Antibody Fv edits against RsfS

The target was ribosomal silencing factor RsfS from Thermotogota.

Target sequence: MDGNIREIVKILYDKEAADIVLLDVSEVSNLTSYFVIATANSDPHMEALRDGILDFLEKHNVPVIYYDKGKGYDWMVIDCGYFIVHIFSNRGREFYALEDLWLNAKRYDVEEIISL

Starting Fv, with heavy (H:) and light (L:) chains each numbered sequentially: VH: DVQLQESGPSLVKPSQTLSLTCSVTGDSITNGAWSWIRKFPGNRLEYMGYVNRYGRTVYNPSLKSRISITRDTSKNQYYLDLNSVTTEDTATYYCANLSRQYWGQGTLVTVSA VL: DIVLTQSPATLSVTPGNSVSLSCRASQSIRYNLHWYQQKSHESPRLLIKYAYQLLSGIPSRFRGRGRGTRFRLSINSVETEDFGMYFCQQRSKRTKTFGGGTKLEIK

Predicted starting complex, target first:
């Protein structure tokens, strides 16, 4: 597992994101190799998670292909090519059910990711 | 191979503190989260809490006023202290790392006058 | 707190028959449910993680399903080695609570 992905998970953990999951989709997706998924408690919290990750990516020269700017999302993405970060509101996490599409992916929780 | 071994007294009097040690070999307790779980007579399991890689703890709210989980990284051990015990705390106590599925054998602690 | 309610409390079955065990959560835990088996005088053994992912070495007669608040563990063609206690555990919260258990016993 890539050191950048591990550090992003630590950022999410330290900023108290809920239900942090890493999916290895490399064998089941043509889009990317990893999804990092987390839930924010509020709009300001979602923005803080996004901005904290973007700051890390900039400082470590990790290319960002696309990210959702602004506020008021139920589902934000930060697309870094070989991985995509998904930040949901509580409502968005339940409504879009992203995990339902990837049941065959290897999945880790935050404690598994940090222990690796 | 990783091994977890619980140790401590098998008999504790009511109102005293139950103190257990988990000795870990084959892995470092500075990695991951290290838990205590207990099994009551009648086979009910209760998650008690953990200490994580940062030394922070999370406790079952039902125990929060009585429980302390600590560690000594130089000895590769972590500890359970449960204060003010009653006969209802009689159980088999396990140490475990749930993300790696390491479990101790369990140690029976009886709380009796 | 998340409360997990398992039913039935006891399930009697003749070897060769199939069974299904229920676990209900007091609020949605998505897929964050693990299933454990515990035989007498042994430590708990993880069978299924994240509702449906069978651990390596667990027989394919075990199957998990569900999401949200309702989960089931199925055992096709129960073998004598399968008798014992079965527990669900939620992993949605860091407190990682267990259900009350289902005892699977020989009829």
């Amino acid at each position: 597992m890539d050191g950048n992905i591990r550090e992003i998970v630590k950022i999410l953990y330290d900023k108290e994101a809920a239900d942090i999951v890493l999916l290895d989709v490399s064998e089941v997706s043509n889009l990317t190799s990893y999804f990092v998924i987390a839930t924010a408690n509020s709009d300001p919290h979602m923005e803080a998670l996004r901005d904290g990750i973007l700051d890390f990516l900039e400082k470590h020269n990790v290319p960002v292909i696309y990210y959702d700017k602004g506020k008021g999302y139920d589902w934000m993405v930060i697309d870094c090519g070989y991985f995509i970060v998904h930040i949901f509101s509580n409502r968005g996490r339940e409504f879009y059910a992203l995990e339902d599409l990837w049941l065959n992916a290897k999945r880790y929780d935050v404690e598994e990711i940090i222990s690796l | 191979d990783v091994q977890l071994q619980e140790s401590g007294p098998s008999l504790v009097k009511p109102s005293q503190t139950l103190s257990l040690t988990c000795s870990v070999t084959g892995d470092s307790i500075t990695n991951g989260a290290w838990s205590w779980i207990r099994k009551f007579p009648g086979n009910r399991l209760e998650y008690m809490g953990y200490v994580n890689r940062y030394g922070r703890t999370v406790y079952n709210p039902s125990l929060k006023s009585r429980i302390s989980i600590t560690r000594d990284t130089s000895k590769n051990q972590y500890y359970l202290d449960l204060n003010s015990v009653t006969t209802e705390d009689t159980a088999t106590y396990y140490c475990a790392n749930l993300s790696r599925q390491y479990w101790g054998q369990g140690t029976l602690v009886t709380v009796s006058a | 707190d998340i409360v997990l309610t398992q039913s039935p409390a006891t399930l009697s079955v003749t070897p060769g028959n199939s069974v299904s065990l229920s676990c209900r959560a007091s609020q949605s835990i998505r897929y964050n449910l693990h299933w454990y088996q515990q035989k007498s005088h042994e430590s708990p053994r993880l069978l299924i993680k994240y509702a449906y992912q069978l651990l390596s070495g667990i027989p394919s007669r075990f199957r998990g399903r569900g999401r949200g608040t309702r989960f089931r563990l199925s055992i096709n063609s129960v073998e004598t080695e399968d008798f014992g206690m079965y527990f669900c555990q939620q992993r949605s919260k860091r407190t990682k609570t267990f259900g009350g258990g289902t005892k699977l016993e020989i009829k």

All structures and binding effects here are computed predictions, not measurements.

The first mutant was L:S28→E + L:Y50→R + L:R94→Y + L:K96→R. Originally, L:S28 hydrogen-bonded to target E94, L:Y50 touched target R107 and the D109 backbone, L:R94 lay against target Y13, and L:K96 paired with target E111. The calculation strongly disfavored the combination. No reliable pose emerged, so no single edit could be blamed.

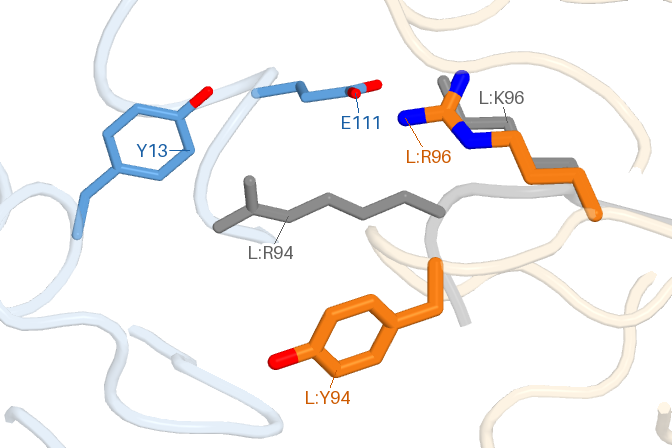
L:R94→Y and L:K96→R overlaid on the earlier pose near target Y13 and E111, with old side chains gray, new ones orange and target residues blue. Only one of the repeated predictions is pictured each time, with dashes for its possible hydrogen bonds; a bond that most other predictions lack is treated as absent in the text.

Again from the starting design, H:S99→K + L:Y31→R + L:N32→A + L:Y50→F replaced residues touching target E112, E99/D100/L103, D19 and R107/D109, respectively. Predicted affinity decreased sharply. The binding mode became uncertain, leaving the cause unresolved.

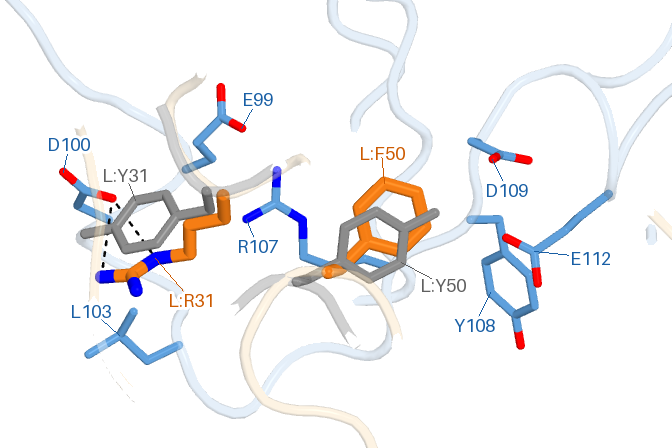
L:Y31→R and L:Y50→F near target D100, L103, R107 and D109.

H:N52→D + H:R53→Y + L:R30→K + L:Y31→S altered heavy-chain contacts with target Y13 and I114, the salt bridges from L:R30 to target D19 and E94, and the L:Y31 hydrogen bond to target D100. The mutant was predicted to bind far more weakly. It had no dependable pose from which to separate the effects.

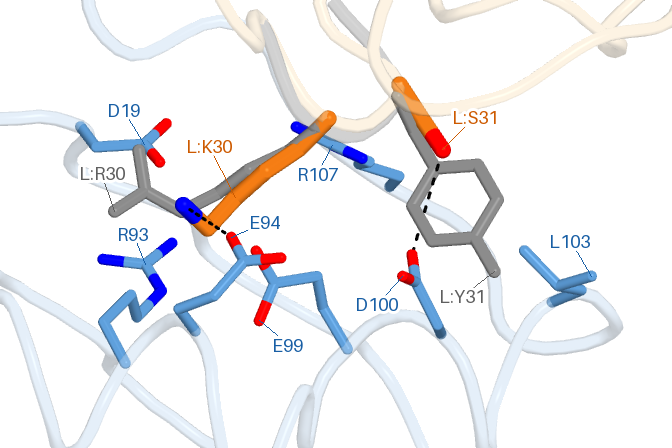
L:R30→K and L:Y31→S near target D19, E94, D100 and L103.

L:Y50→K alone replaced a tyrosine that rested on target R107 and hydrogen-bonded to the D109 backbone. It was predicted to be highly deleterious. The Fv could not be placed with confidence, but a flat aromatic ring plausibly suited the target arginine better than another positive charge did.

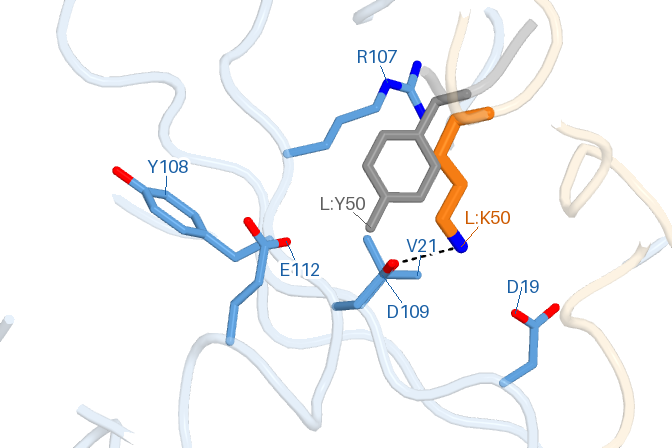
L:Y50→K near target R107, Y108, D109 and E112.

L:Y31→W enlarged a side chain that lay against target E99, D100 and L103 and hydrogen-bonded to D100. Predicted affinity fell steeply, and no trustworthy pose remained. The indole may have been too bulky, or unable to reproduce the bond made by the tyrosine hydroxyl.

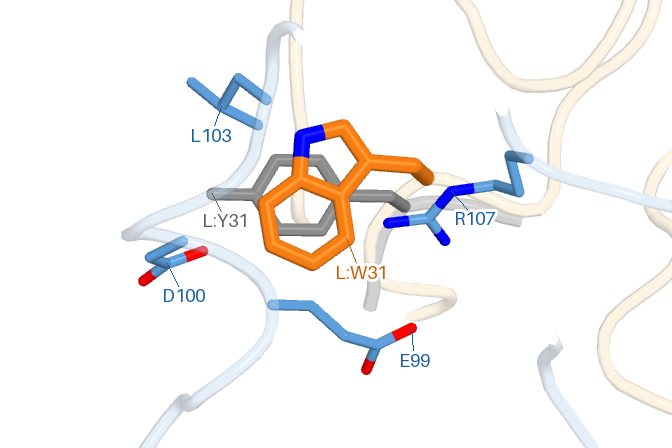
L:Y31→W near target E99, D100, L103 and R107.

L:Y52→D replaced a tyrosine that covered target L103 and hydrogen-bonded to its backbone. The calculation strongly disfavored it and did not settle on a pose. A short carboxylate was probably a poor partner for leucine, particularly on a largely acidic surface.

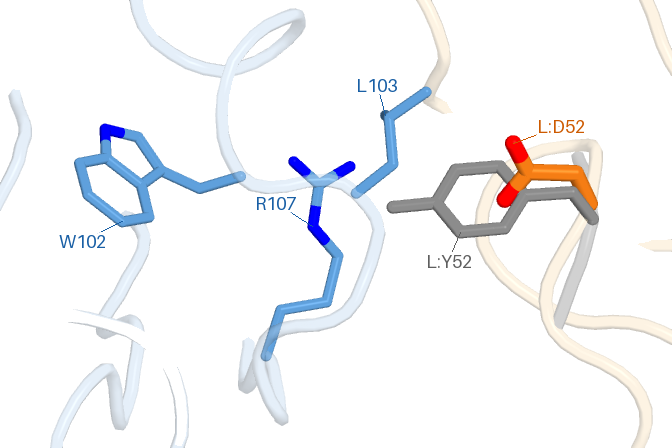
L:Y52→D overlaid on the earlier pose near target W102, L103 and R107.

H:S99→R + L:R30→K + L:Y31→H + L:Y52→R changed the serine against target E112 and light-chain contacts that included target D19, E94, D100 and L103. Much weaker binding was predicted. With no reliable geometry, the result suggested only that added positive charge did not guarantee a fit to this acidic target.

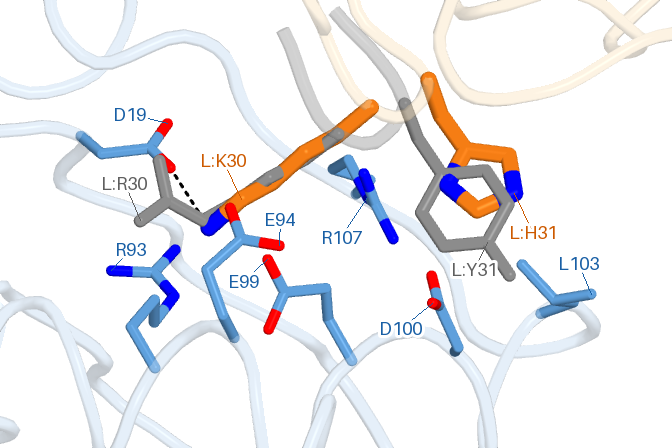
L:R30→K and L:Y31→H near target D19, R93, E94 and D100.

In H:Y54→F + L:S28→I + L:Y52→F + L:R94→H, the old H:Y54 and L:R94 both touched target Y13, while L:S28 and L:Y52 hydrogen-bonded to target E94 and the L103 backbone. The set was predicted to be strongly deleterious, and its placement was uncertain. Lost hydroxyl groups may have contributed, although none was tested separately. The starting design remained the running best.

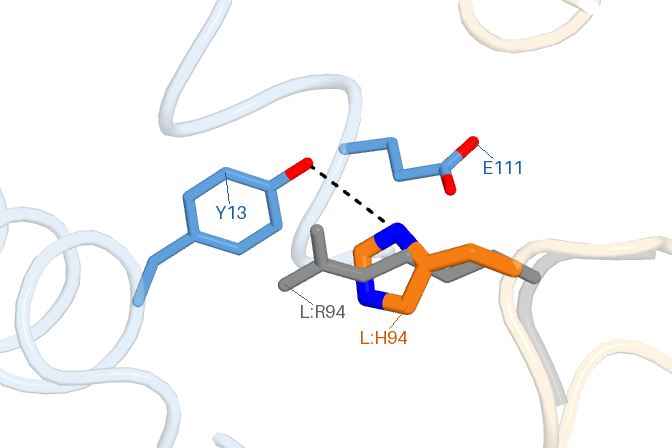
L:R94→H near target Y13 and E111.

H:R53→Y alone replaced an arginine that touched target I114 and bonded to its backbone, close to the like charge of target K10. Predicted affinity increased, and the mutant became the running best. The tyrosine lay against target Y13 and I114 and hydrogen-bonded to D14. Elsewhere, H:Y54 gained a hydrogen bond to target D14 and L:R91 a salt bridge to target E111, while L:R30 lost its bridge to target E94. The ring likely improved packing and relieved repulsion. Its earlier showing in a disfavored combination therefore probably reflected the accompanying edits.

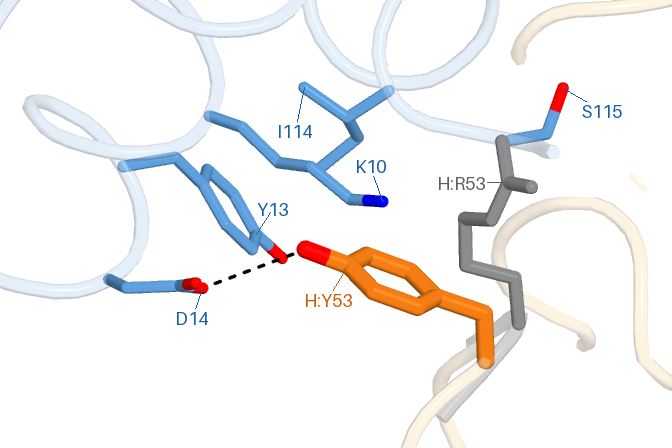
H:R53→Y near target K10, Y13, D14 and I114.

On that background, H:A33→F replaced an alanine that only grazed target E111. The mutant was predicted to bind much more tightly and was carried forward. The phenyl ring reached target Y13, E111 and I114, apparently filling space the methyl group had left open. H:S99 also gained a hydrogen bond to target S115, L:R30 recovered its bridge to target E94, and L:Y31 came against target R107.

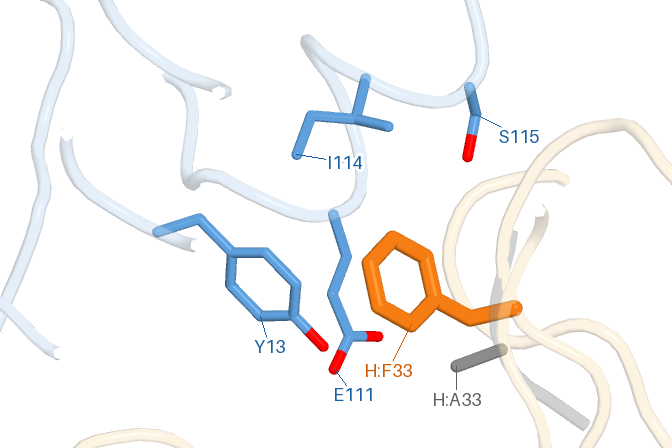
H:A33→F near target Y13, E111, I114 and S115.

Next came H:Y50→L + H:Y53→W + L:Y50→I + L:R91→Q. In the running best, H:Y50 hydrogen-bonded to target Y13, and H:Y53 now rested on target K10 and I114. L:Y50 spanned target R107, Y108, D109 and E112, and L:R91 bridged to target D109 and E111. The calculation strongly disfavored the mutant. The tryptophan touched target K10, Y13 and I114, but both H:L50 and H:N52 lacked a bond to Y13. The isoleucine retained only target R107, and the glutamine only a hydrogen bond to target D109. These losses seemed a likelier cause than the tryptophan, though no edit was isolated.

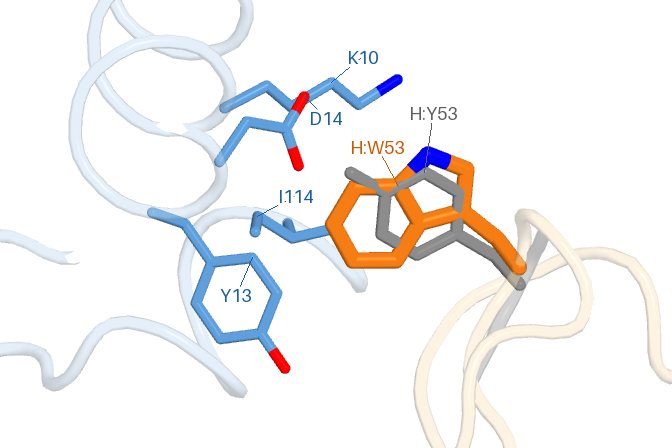
H:Y53→W near target K10, Y13, D14 and I114.

L:Y31→K replaced the tyrosine that bonded to target D100 and lay against D100, L103 and R107. Predicted affinity decreased. Lysine formed a salt bridge with target D100 but gave up the packing, and L:Y50 no longer pressed against target E112. Together with the tryptophan result, this suggested that the site preferred the particular size and hydroxyl of tyrosine to either charge or bulk.

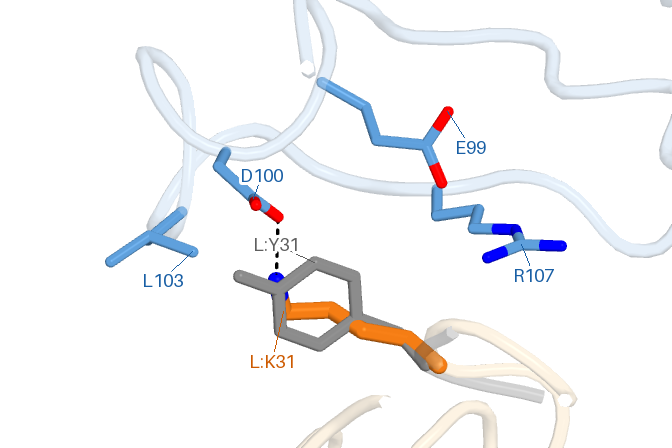
L:Y31→K near target E99, D100, L103 and R107.

H:F33→A + H:Y54→S + L:Y52→R + L:L55→V changed the ring against target Y13, E111 and I114, the tyrosines bonded to target D14 and the L103 backbone, and a leucine with no persistent contact. Binding was predicted to be far weaker. H:A33, H:S54 and L:V55 made no lasting contact, whereas L:R52 preserved the interactions with target L103. Hydrogen bonds from H:N52 to target Y13 and from H:S99 to target S115 disappeared, as did L:Y31 packing against target R107. The heavy-chain truncations were the likeliest cause, consistent with the earlier gain from H:F33.

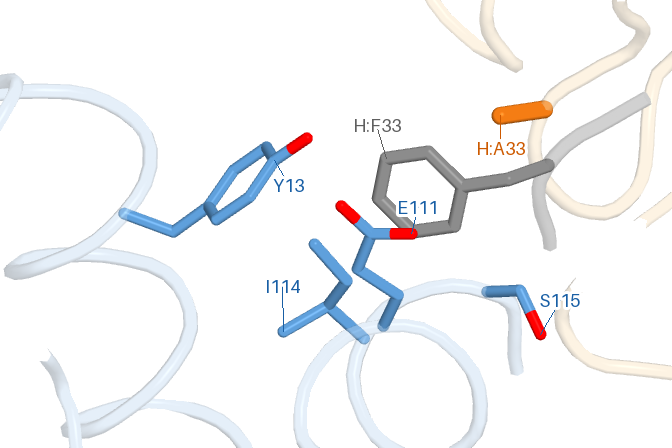
H:F33→A near target Y13, E111, I114 and S115.

In H:I29→V + H:Y53→F + H:S99→A + L:Q53→M, the old isoleucine had no stable contact, and the tyrosine touched target K10 and I114. The serine lay against target E111 and E112 and bonded to S115, while the glutamine brushed target A105, K106 and R107. The combination was predicted to be beneficial and became the running best. H:F53 touched target Y13 as well as K10 and I114, and H:A99 kept the packing without the hydrogen bond. H:V29 and L:M53 remained peripheral. Better aromatic packing was a possible reason, but the gain could not be assigned to one edit.

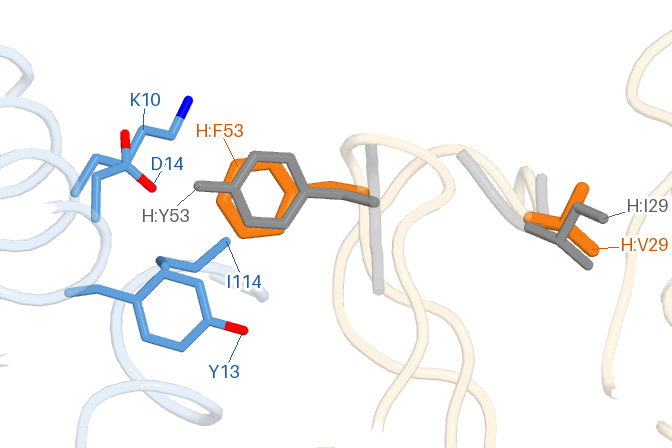
H:Y53→F and H:I29→V, shown with target K10, Y13, D14 and I114.

L:N32→Y replaced a small amide that hydrogen-bonded to target D19. Predicted affinity decreased greatly. Yet the tyrosine touched target D19 and bonded to its backbone and to R93, and L:Y52 gained interactions with target R107. The contacts did not explain the loss, although crowding was possible.

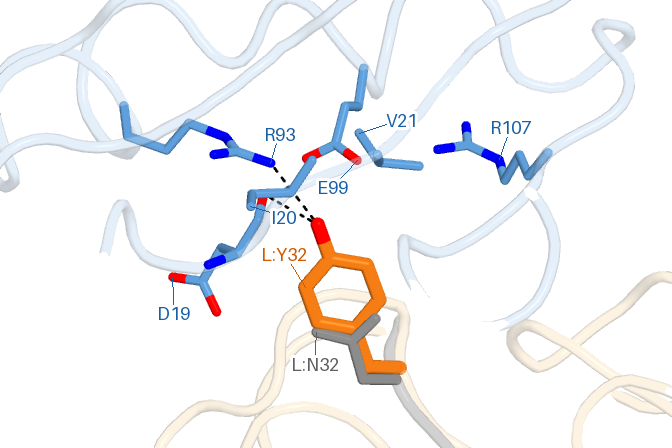
L:N32→Y near target D19, V21, R93 and R107.

H:F33→I put a branched aliphatic side chain in place of the ring touching target Y13, E111 and I114. The calculation disfavored it. Isoleucine reached only target E111, and H:F53 lost contact with target K10. Hydrophobicity alone was apparently insufficient without the reach and flat face of the ring.

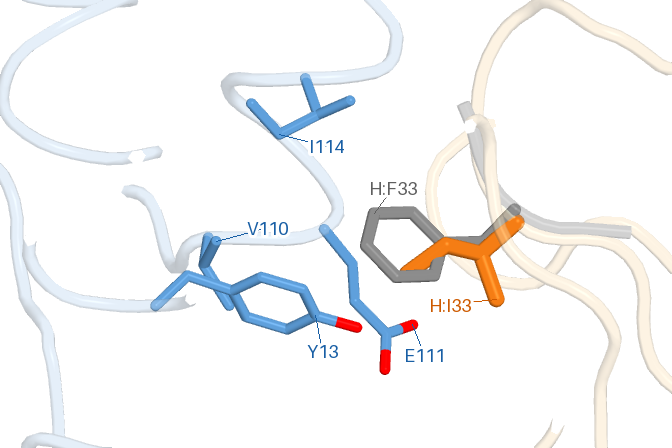
H:F33→I near target Y13, V110, E111 and I114.

The overall best design carried H:I29→V + H:A33→F + H:R53→F + H:S99→A + L:Q53→M. It was predicted to bind much more tightly than the start, with a confidently modeled interface.

Final sequence: VH: DVQLQESGPSLVKPSQTLSLTCSVTGDSVTNGFWSWIRKFPGNRLEYMGYVNFYGRTVYNPSLKSRISITRDTSKNQYYLDLNSVTTEDTATYYCANLARQYWGQGTLVTVSA VL: DIVLTQSPATLSVTPGNSVSLSCRASQSIRYNLHWYQQKSHESPRLLIKYAYMLLSGIPSRFRGRGRGTRFRLSINSVETEDFGMYFCQQRSKRTKTFGGGTKLEIK

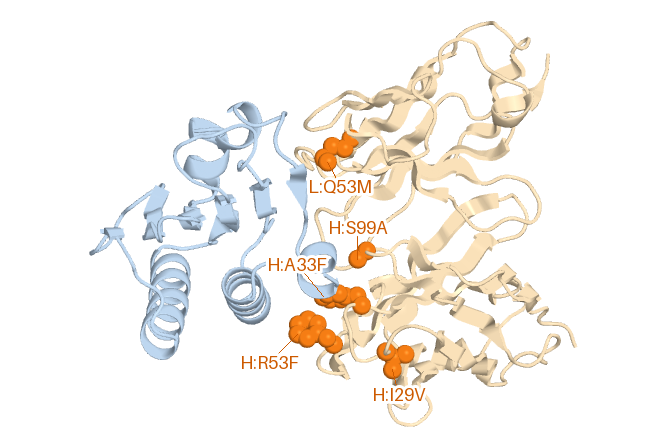
The final complex, with the target pale blue, the binder pale orange and side chains that differ from the start as orange spheres.

Overall, the predictions favored aromatic packing around target Y13 and I114. The clearest gain came from phenylalanine at H:33, supported by tyrosine or phenylalanine at H:53 in place of a positive charge near target K10. Around these rings, H:Y50 and H:N52 hydrogen-bonded to target Y13, and H:Y54 to target D14. On the light chain, the predictions favored keeping tyrosines at L:31, L:50 and L:52 against the target stretch from D100 to E112, and a small asparagine at L:32 beside target D19.

Basic side chains met the target's acids in the final model: L:R30 with D19 and E94, L:K49 with E112, L:R67 with D100, L:R91 with D109 and E111, and L:K96 with E111, although none was edited alone. The predictions argued against trading the light-chain tyrosines for charged residues, enlarging L:31 or L:32, or removing the ring at H:33.